The target is an OmpR/PhoB-type domain-containing protein from unclassified Mesorhizobium, and the binder is an antibody Fv.

Target sequence: MSETCPCCRQPIPEIVDLTVDQSGILVRNGRFAALTRQEFSVFEDLRTAFPRMRSQEQLLTALYWDRPNEVPELKIIDVFVCKLRKKIKPLGLQIQTVWGQGYRFVPVATTGAANE

Starting Fv, heavy-chain then light-chain, each numbered sequentially: VH: DVQLQESGPSLVKPSQTLSLTCSVTGDSVTSGTWSWIRKFPGNRLEYMGYVNIIGSTFYNPSLKSRISITRDTSKNQYYLDLNSVTTEDTATYYCANIEEGYWGQGTLVTVSA VL: DIVLTQSPATLSVTPGNSVSLSCRASQSISSELHWYQQKSHESPRLLIKYASTSVSGIPSRFSGSGSGTDFTLSINSVETEDFGMYFCQQLYSKLSTFGGGTKLEIK

Co-folded model of the target and the binder:
């Protein structure tokens, strides 16, 4: 029995038509987003962790693992997520806020409507 | 009953690509996160990477330039490719679903001239 | 990388006695830790998930406790079948890591 997305109750599809360049460029459906280094790191952490939720602490650890003496306060993650959400919304991609102050990537169906 | 079975060569020459297959039965390769893990001589375990439900991959940074994990949903299999191997890559390789605690039996791969 | 330090490296015990195995993380990992048993020539066997959650089919003499950085696997009344290697694994980061293991052997 296949698992379904808790948000839309459809089978969880692969995300088709998304191209991810390691320079931080996302391309989907003839649209693109240019992410900063921090925004791209958040996006990739959430996308690769799906379906698991990632807390602010987990995201901060992932972004600053190689700079332990330069770790900013947890609230910076909310800023990166806010900026990231605005940039990926035109591509039909979403980030869900999860109770307990964490975040989760939300896949979209390969057919039907992009989430605007 | 979920079962995982590794297959592939037991001997690989230095500088070649190590390629392994994990055959999954009792579950779909698209319904979980599927990992590769290796155990070196001396019992040290190293997490190599995974492919998740939506096909996204994560790789151990120490291996990132050499590793590729892919899957074939029609065969219900996923794969490890490790490029440019050296004798330091000699290990027992496991496929696993670490969220559920399912592991294959492991396959010893020796890298030798 | 999150380092997991297991102690002791070897633990000798007479069957019937109880033991505790330690796993310490280099940073808080909440409760994102699994305990495994691996006997010679066998696959790892999941004993405890998420620090303290029991696994179906595992004898009740195995229990886990702890959160944050300090975790303990307890085995009440060790049986001869329990001898082998025990290791912990953190799942807090996407790069999962393992402890060095504790060998449980007969005294």
């Amino acid at each position: 029995m296949s698992e379904t997305c808790p948000c839309c109750r459809q089978p969880i599809p692969e995300i088709v038509d998304l191209t991810v360049d390691q320079s931080g460029i996302l391309v989907r459906n003839g649209r693109f987003a240019a992410l900063t280094r921090q925004e791209f790191s958040v996006f990739e952490d959430l996308r690769t962790a799906f379906p698991r939720m990632r807390s602010q602490e987990q995201l901060l650890t992932a972004l600053y693992w190689d700079r332990p003496n330069e770790v900013p306060e947890l609230k910076i993650i909310d800023v990166f997520v806010c900026k990231l959400r605005k940039k990926i919304k035109p591509l039909g991609l979403q980030i869900q806020t999860v109770w307990g102050q964490g975040y989760r990537f939300v896949p979209v169906a390969t057919t039907g409507a992009a989430n605007e | 009953d979920v079962q995982l079975q590794e297959s592939g060569p037991s001997l690989v020459k230095p500088s070649q690509t190590l390629s392994l297959t994990c055959s999954v039965t009792g579950d779909s390769v698209t319904s979980g996160t599927w990992s590769w893990i290796r155990k070196f001589p001396g019992n040290r375990l190293e997490y190599m990477g995974y492919v998740n439900i939506i096909g996204s991959t994560f790789y151990n940074p120490s291996l990132k330039s050499r590793i590729s994990i892919t899957r074939d949903t029609s065969k219900n299999q996923y794969y490890l490719d490790l490029n440019s191997v050296t004798t330091e890559d000699t290990a027992t390789y496991y496929c696993a679903n670490i969220e559920e605690g399912y592991w294959g039996q492991g396959t010893l791969v020796t890298v030798s001239a | 990388d999150i380092v997991l330090t297991q102690s002791p490296a070897t633990l000798s015990v007479t069957p019937g006695n109880s033991v505790s195995l330690s796993c310490r993380a280099s940073q808080s990992i909440s409760s994102e830790l699994h305990w495994y048993q691996q006997k010679s020539h066998e696959s790892p066997r999941l004993l405890i998930k998420y620090a303290s959650t029991s696994v179906s089919g595992i004898p009740s003499r195995f229990s886990g406790s702890g959160s944050g950085t300090d975790f303990t696997l307890s085995i009440n009344s060790v049986e001869t079948e329990d001898f082998g290697m025990y290791f912990c694994q953190q799942l807090y980061s996407k790069l999962s890591t393992f402890g060095g293991g504790t060998k449980l052997e007969i005294k």

No experiment informs what follows: the structures, and the binding effects compared here, are all computational predictions.

The first candidate combines heavy-chain Y50→L with light-chain K94→R. Y50, in CDR-H2, packs on target T48 and its side chain hydrogen-bonds to that residue's backbone. K94, in CDR-L3, packs on target D45, forms a salt bridge with it and hydrogen-bonds to T48. Against the starting Fv, the first baseline, the pair is computed to be favorable, and it becomes the new baseline. L50 keeps only a marginal contact with T48, while R94 holds the D45 and T48 interactions and adds packing and a backbone hydrogen bond at E44. Arginine probably suits this acidic patch, though the two effects are not separated.

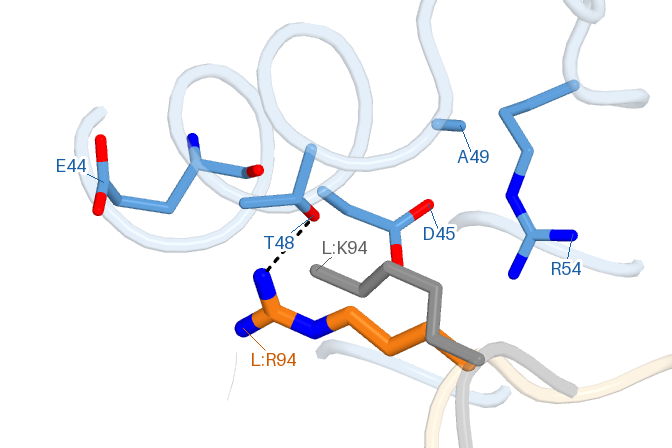
Light-chain K94→R near target E44, D45 and T48, with the old side chain in gray, the new one in orange and the target's residues in blue. Dashes in these pictures mark polar contacts in a single prediction; some don't hold up in repeat predictions, and the text doesn't count them.

Next come heavy-chain I53→F and S56→D, both in CDR-H2. I53 packs on target I12, F50 and P51; S56 packs on R47 and T48 and hydrogen-bonds to R47. The predicted effect is strongly negative, and the baseline stays. The model finds no placement it trusts, so there are no new contacts to read. An acid at 56 should at least attract R47, so charge does not explain the result; the bulk of F53 may be harder to fit.

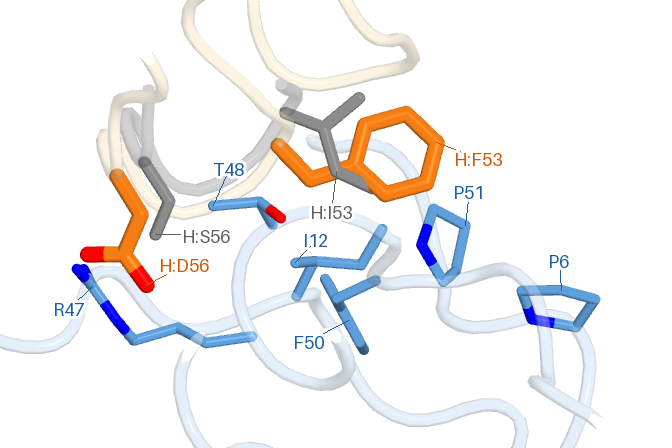
Heavy-chain I53→F and S56→D, with target I12, R47, T48, F50 and P51.

Another candidate carries heavy-chain S31→T and I54→K. S31, in CDR-H1, only grazes target E3, while I54, in CDR-H2, packs on F50, F105 and P107. This candidate is much less likely to bind, by the model, and is not carried forward. Again no reliable pose emerges. The likelier culprit is K54, which would put a charge against a greasy surface, but the two substitutions are not tested apart.

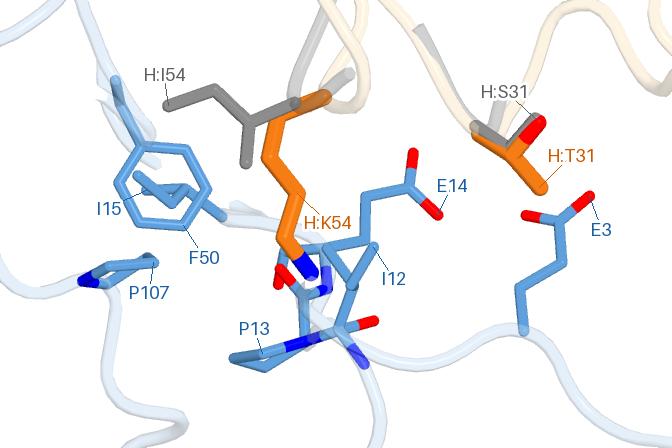
Heavy-chain I54→K and S31→T laid onto the earlier design's pose, with target E3, F50 and P107.

Four substitutions now arrive together: heavy-chain S31→N, S56→K and T57→K, plus light-chain L91→P. S56 has its hydrogen bond to target R47 and its packing on R47 and T48. The others have only slight contacts: S31 with E3, T57 with T48, and L91 with R52 and R54. Predicted binding is far weaker, and the baseline stands. The bound arrangement is lost from the prediction. Two added lysines near R47 may repel it, though any of the four could contribute.

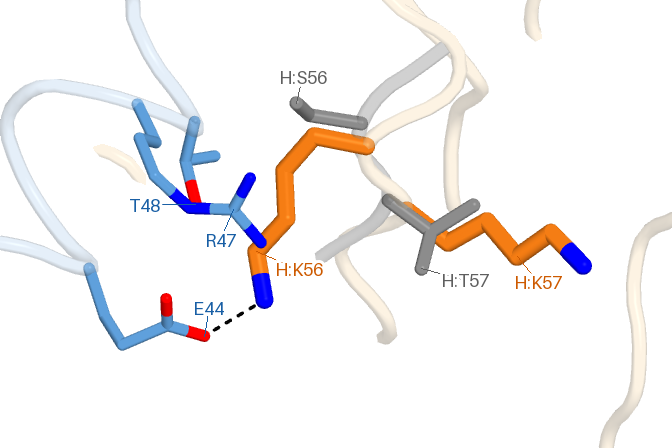
Heavy-chain S56→K and T57→K, with target E44, R47 and T48.

Heavy-chain I53→Y and I54→Y change neighboring CDR-H2 residues. I53 packs on target I12, F50 and P51, and I54 on F50, F105 and P107. The pair is computed to be highly unfavorable, so the baseline is kept. The model cannot settle on a pose. Two large rings, each with a polar hydroxyl, probably fit these nonpolar contacts less well than isoleucine does, but which one matters more is unknown.

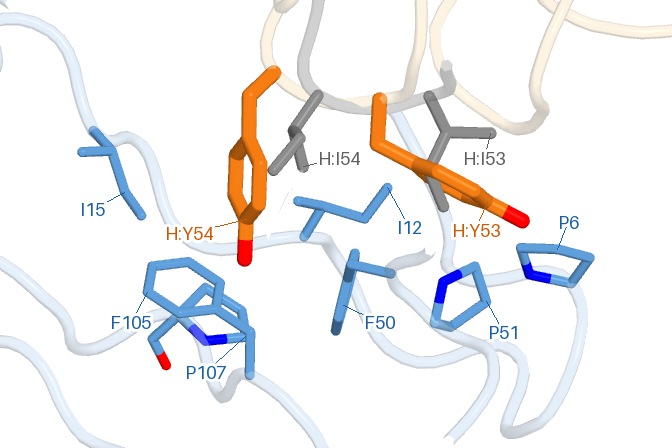
Heavy-chain I54→Y and I53→Y, with target I12, F50, P51, F105 and P107.

On the light chain, Y92→V is paired with R94→K, both in CDR-L3. Y92 packs on target Q58, and its backbone hydrogen-bonds to R54 and Q58. R94 covers E44 and D45, with a salt bridge to D45 and hydrogen bonds to T48 and the backbone of E44. Together the changes are predicted to impair binding severely, and they are dropped. No dependable complex is predicted. Since the starting Fv already accommodates K94, the loss of the aromatic ring at 92 is the stronger suspect, though not an isolated one.

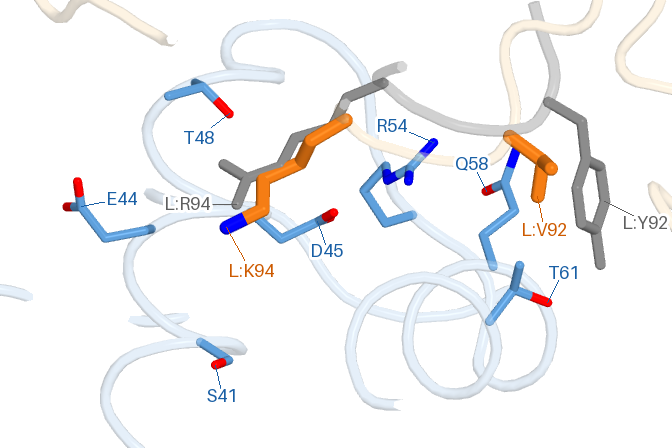
Light-chain Y92→V and R94→K, with target E44, D45, T48, R54, Q58 and T61.

A broader candidate joins heavy-chain N52→D and F58→Y with light-chain E32→H and T53→Q. The N52 side chain hydrogen-bonds to the backbone of target R47, T48 and F50, and F58 packs on T48. E32 makes only a fleeting contact with Q58, and T53 has no steady contact. The predicted effect is negative by a wide margin, leaving the baseline unchanged. The pose is not credible enough to interpret. Replacing the N52 amide with a charged acid may disturb its hydrogen bonding, but four changes at once prevent a firm assignment.

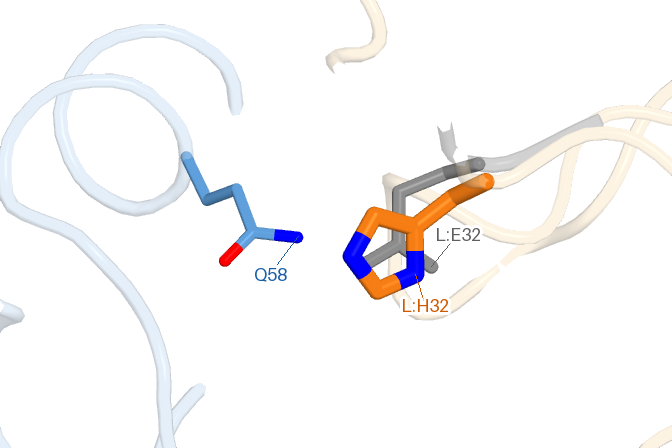
Light-chain E32→H laid onto the earlier design's pose, with target Q58.

Heavy-chain S28→H and I54→V follow. S28, in CDR-H1, grazes target E3; I54 packs on F50, F105 and P107. The pair is less likely to bind, by the model, and the baseline holds. This time a pose survives: H28 brushes P6, and V54 retains F50 and P107 but not F105. On the light chain, Q27 loses its hydrogen bond to T61 and R94 its bond to the backbone of E44. Valine's shorter side chain plausibly fills the nonpolar site less completely.

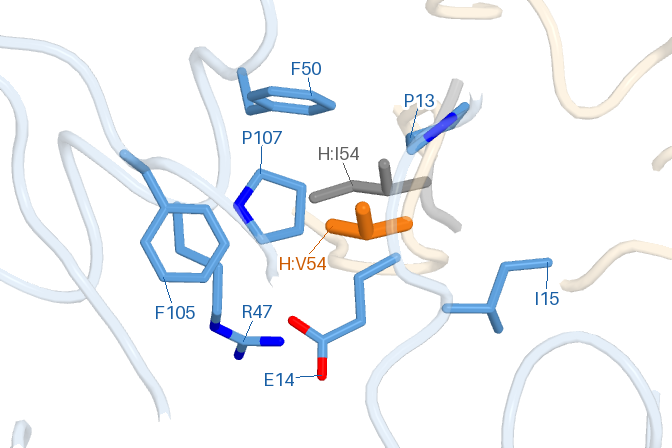
Heavy-chain I54→V, with target F50, F105 and P107.

Heavy-chain I54→L is then combined with light-chain Y92→K. I54 has the same F50, F105 and P107 packing on the target, and Y92 its packing on Q58 and backbone hydrogen bonds to R54 and Q58. Predicted binding is much weaker, and neither substitution is kept. There is no convincing pose to examine. K92 gives up an aromatic surface and places a positive charge near R54, a plausible problem, while L54 cannot be judged separately.

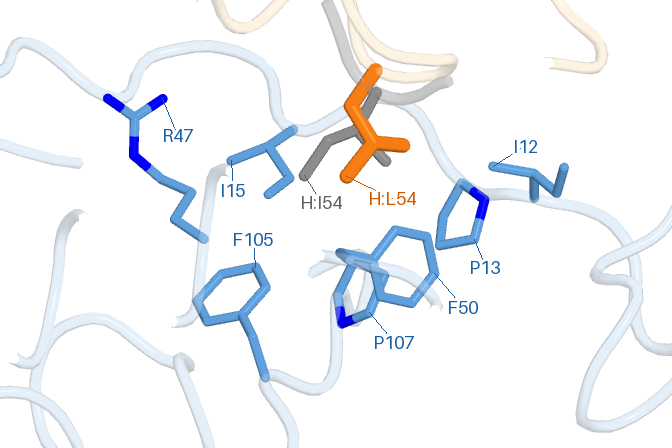
Heavy-chain I54→L laid onto the earlier design's pose, with target F50, F105 and P107.

Heavy-chain N52→F is tried with light-chain R94→H. N52 supplies side-chain hydrogen bonds to the backbone of target R47, T48 and F50, while R94 engages E44, D45 and T48. The combination is computed to be strongly unfavorable, and the baseline remains. The predicted complex falls apart. Phenylalanine cannot replace the hydrogen bonds of N52, and histidine is usually a weaker partner for acids than arginine, so either change could hurt.

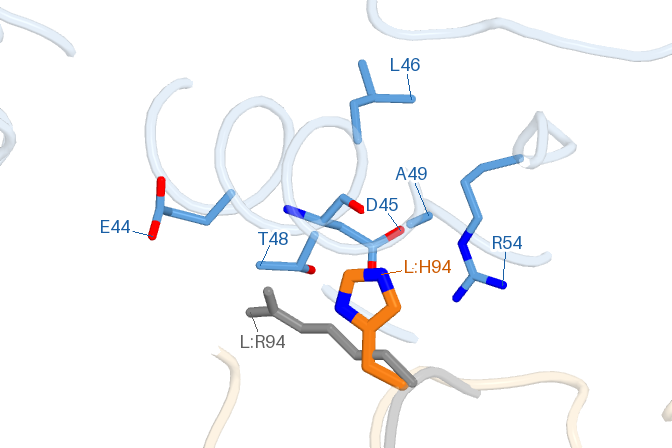
Light-chain R94→H laid onto the earlier design's pose, with target E44, D45 and T48.

Heavy-chain I53→L comes with light-chain Y92→T. I53 packs on target I12, F50 and P51; Y92 packs on Q58, with backbone hydrogen bonds to R54 and Q58. The pair is predicted to impair binding, plainly but without losing the pose, and is set aside. L53 keeps all three contacts. T92 keeps the backbone bond to R54, loses the one to Q58 and packs on T61 instead. Light-chain S28 and E32 gain hydrogen bonds to E57 and Q58, but N52, F58 and Q27 each lose a contact. The smaller, nonaromatic T92 is a reasonable suspect.

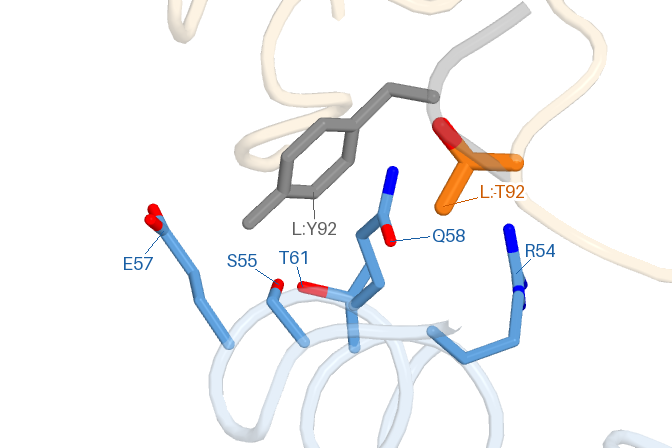
Light-chain Y92→T, with target R54, E57, Q58 and T61.

Heavy-chain S56→A is paired with light-chain Y92→W. S56 hydrogen-bonds to target R47 and packs on R47 and T48; Y92 has its Q58 packing and backbone bonds to R54 and Q58. Predicted binding is far stronger, and this candidate becomes the baseline. A56 gives up the hydrogen bond but keeps the packing. W92 retains both backbone bonds, packs on E57, Q58 and T61, and hydrogen-bonds to T61. The larger aromatic surface probably helps, although I53 loses its I12 contact and the pair is not split.

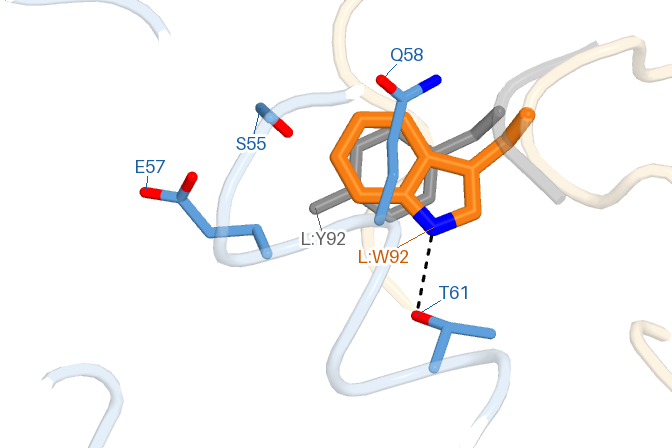
Light-chain Y92→W, with target E57, Q58 and T61.

The next candidate has heavy-chain I53→M and E99→Y with light-chain Q27→H and S93→T. I53 now packs on target P11, F50 and P51. E99, in CDR-H3, lies at the edge of R52, Q27 hydrogen-bonds to T61, and S93 skims R54. Together they are predicted to improve binding, and they are carried forward as the baseline. M53 packs on I12, F50 and P51; Y99 packs on R52 and hydrogen-bonds to it. H27 packs on W65 and bonds to its backbone, while T93 lightly touches R54 and T61. Light-chain E32 loses its salt bridge with R52. The new aromatic contacts may compensate, but no single change earns the credit.

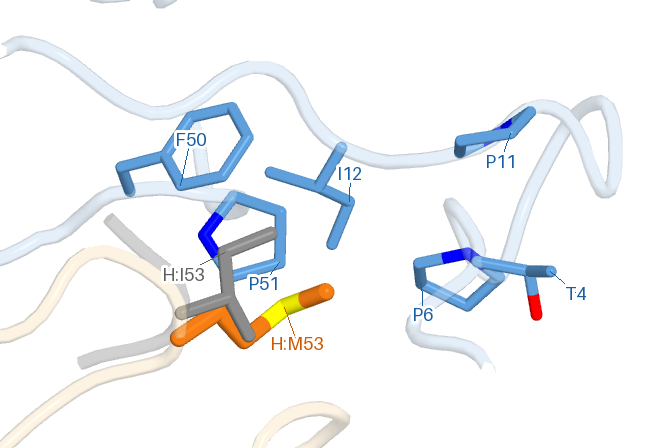
Heavy-chain I53→M, with target P11, I12, F50 and P51.

Light-chain E32→H and W92→L are introduced together. E32 has only a light contact with target Q58, whereas W92 packs on E57, Q58 and T61 and hydrogen-bonds to T61, with backbone bonds to R54 and Q58. The candidate is much less likely to bind, by the model, and the baseline is retained. No pose can be relied on. Leucine cannot supply tryptophan's ring or its side-chain hydrogen bond, a likely but unisolated cause.

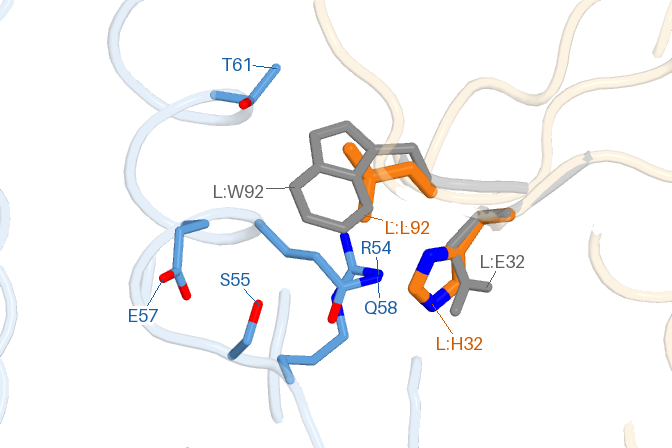
Light-chain W92→L and E32→H laid onto the earlier design's pose, with target E57, Q58 and T61.

Heavy-chain M53→I reverses an earlier change and is joined by I54→M. M53 packs on target I12, F50 and P51, and I54 on F50, F105 and P107. The predicted effect is essentially neutral, so the baseline is not replaced. I53 keeps the same three contacts. M54 keeps its three and adds I15 and R47, while A56 loses T48. Both positions seem to accept either of these nonpolar side chains.

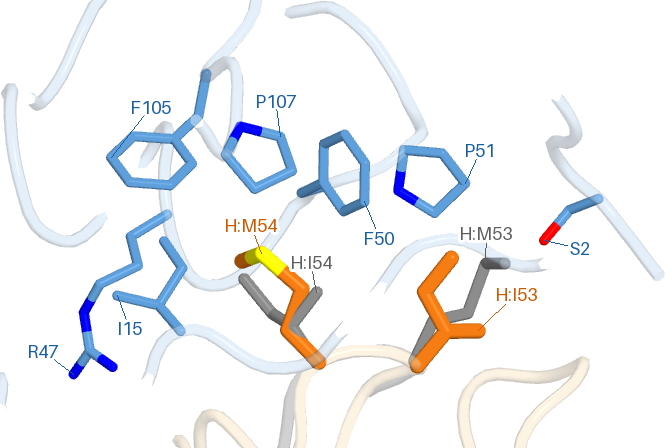
Heavy-chain I54→M and M53→I, with target I15, R47, F50, P51, F105 and P107.

Heavy-chain I54→A, F58→Y and Y99→Q are combined with light-chain E32→N. I54 packs on target F50, F105 and P107, F58 on T48, and Y99 both packs on and hydrogen-bonds to R52; E32 only skims Q58. The set is computed to be very unfavorable, and the baseline is kept. The model offers no usable pose. Alanine at 54 and glutamine at 99 both remove contact surface, a plausible but shared explanation.

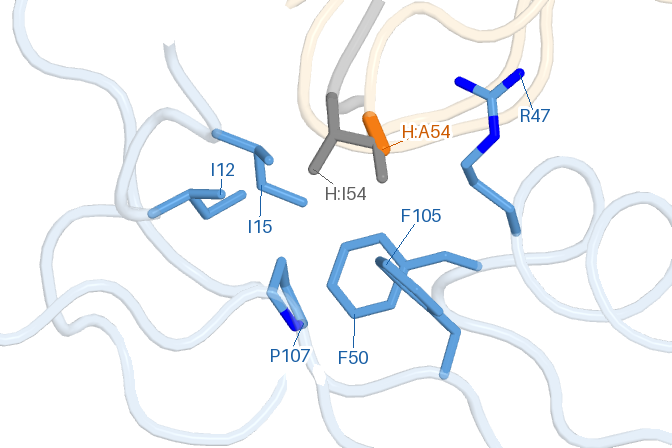
Heavy-chain I54→A laid onto the earlier design's pose, with target F50, F105 and P107.

The overall best is therefore the baseline with heavy-chain L50, M53, A56 and Y99 and light-chain H27, W92, T93 and R94. Its predicted binding is far stronger than that of the starting Fv.

Best design, heavy-chain then light-chain: VH: DVQLQESGPSLVKPSQTLSLTCSVTGDSVTSGTWSWIRKFPGNRLEYMGLVNMIGATFYNPSLKSRISITRDTSKNQYYLDLNSVTTEDTATYYCANIYEGYWGQGTLVTVSA VL: DIVLTQSPATLSVTPGNSVSLSCRASHSISSELHWYQQKSHESPRLLIKYASTSVSGIPSRFSGSGSGTDFTLSINSVETEDFGMYFCQQLWTRLSTFGGGTKLEIK

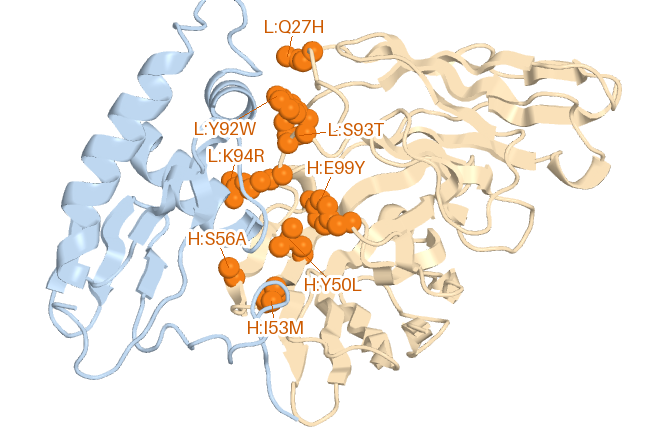
The whole final complex, with the target in pale blue, the binder in pale orange and the side chains that differ from the start as orange spheres.

What the predictions favor is a nonpolar CDR-H2 ridge flanked by aromatic and basic light-chain contacts. At heavy-chain 54, facing target F50, F105 and P107, isoleucine or methionine serves; valine appears in a weaker candidate, and alanine, leucine, lysine and tyrosine only in failed combinations. At heavy-chain 53, against I12, F50 and P51, isoleucine and methionine both work, leucine is uncertain, and phenylalanine and tyrosine look risky. Heavy-chain N52 is best left alone, since its side chain bonds to the target backbone and both replacements sit in failed sets. At heavy-chain 56, small serine or alanine is accepted beside R47 and T48, while aspartate and lysine are doubtful.

Light-chain 92 gives the most consistent signal: it wants a large aromatic, with tryptophan in the strongest designs, and every candidate with valine, lysine, threonine or leucine there does worse. Light-chain 94 wants a basic residue facing E44 and D45, with arginine apparently preferable to lysine and histidine a poor bet. Tyrosine at heavy-chain 99, against R52, and histidine at light-chain 27, against W65, look useful, but they arrive together and remain unproven individually. Above all, the predictions advise against putting charge into the nonpolar CDR-H2 contacts or trading away the aromatic at light-chain 92.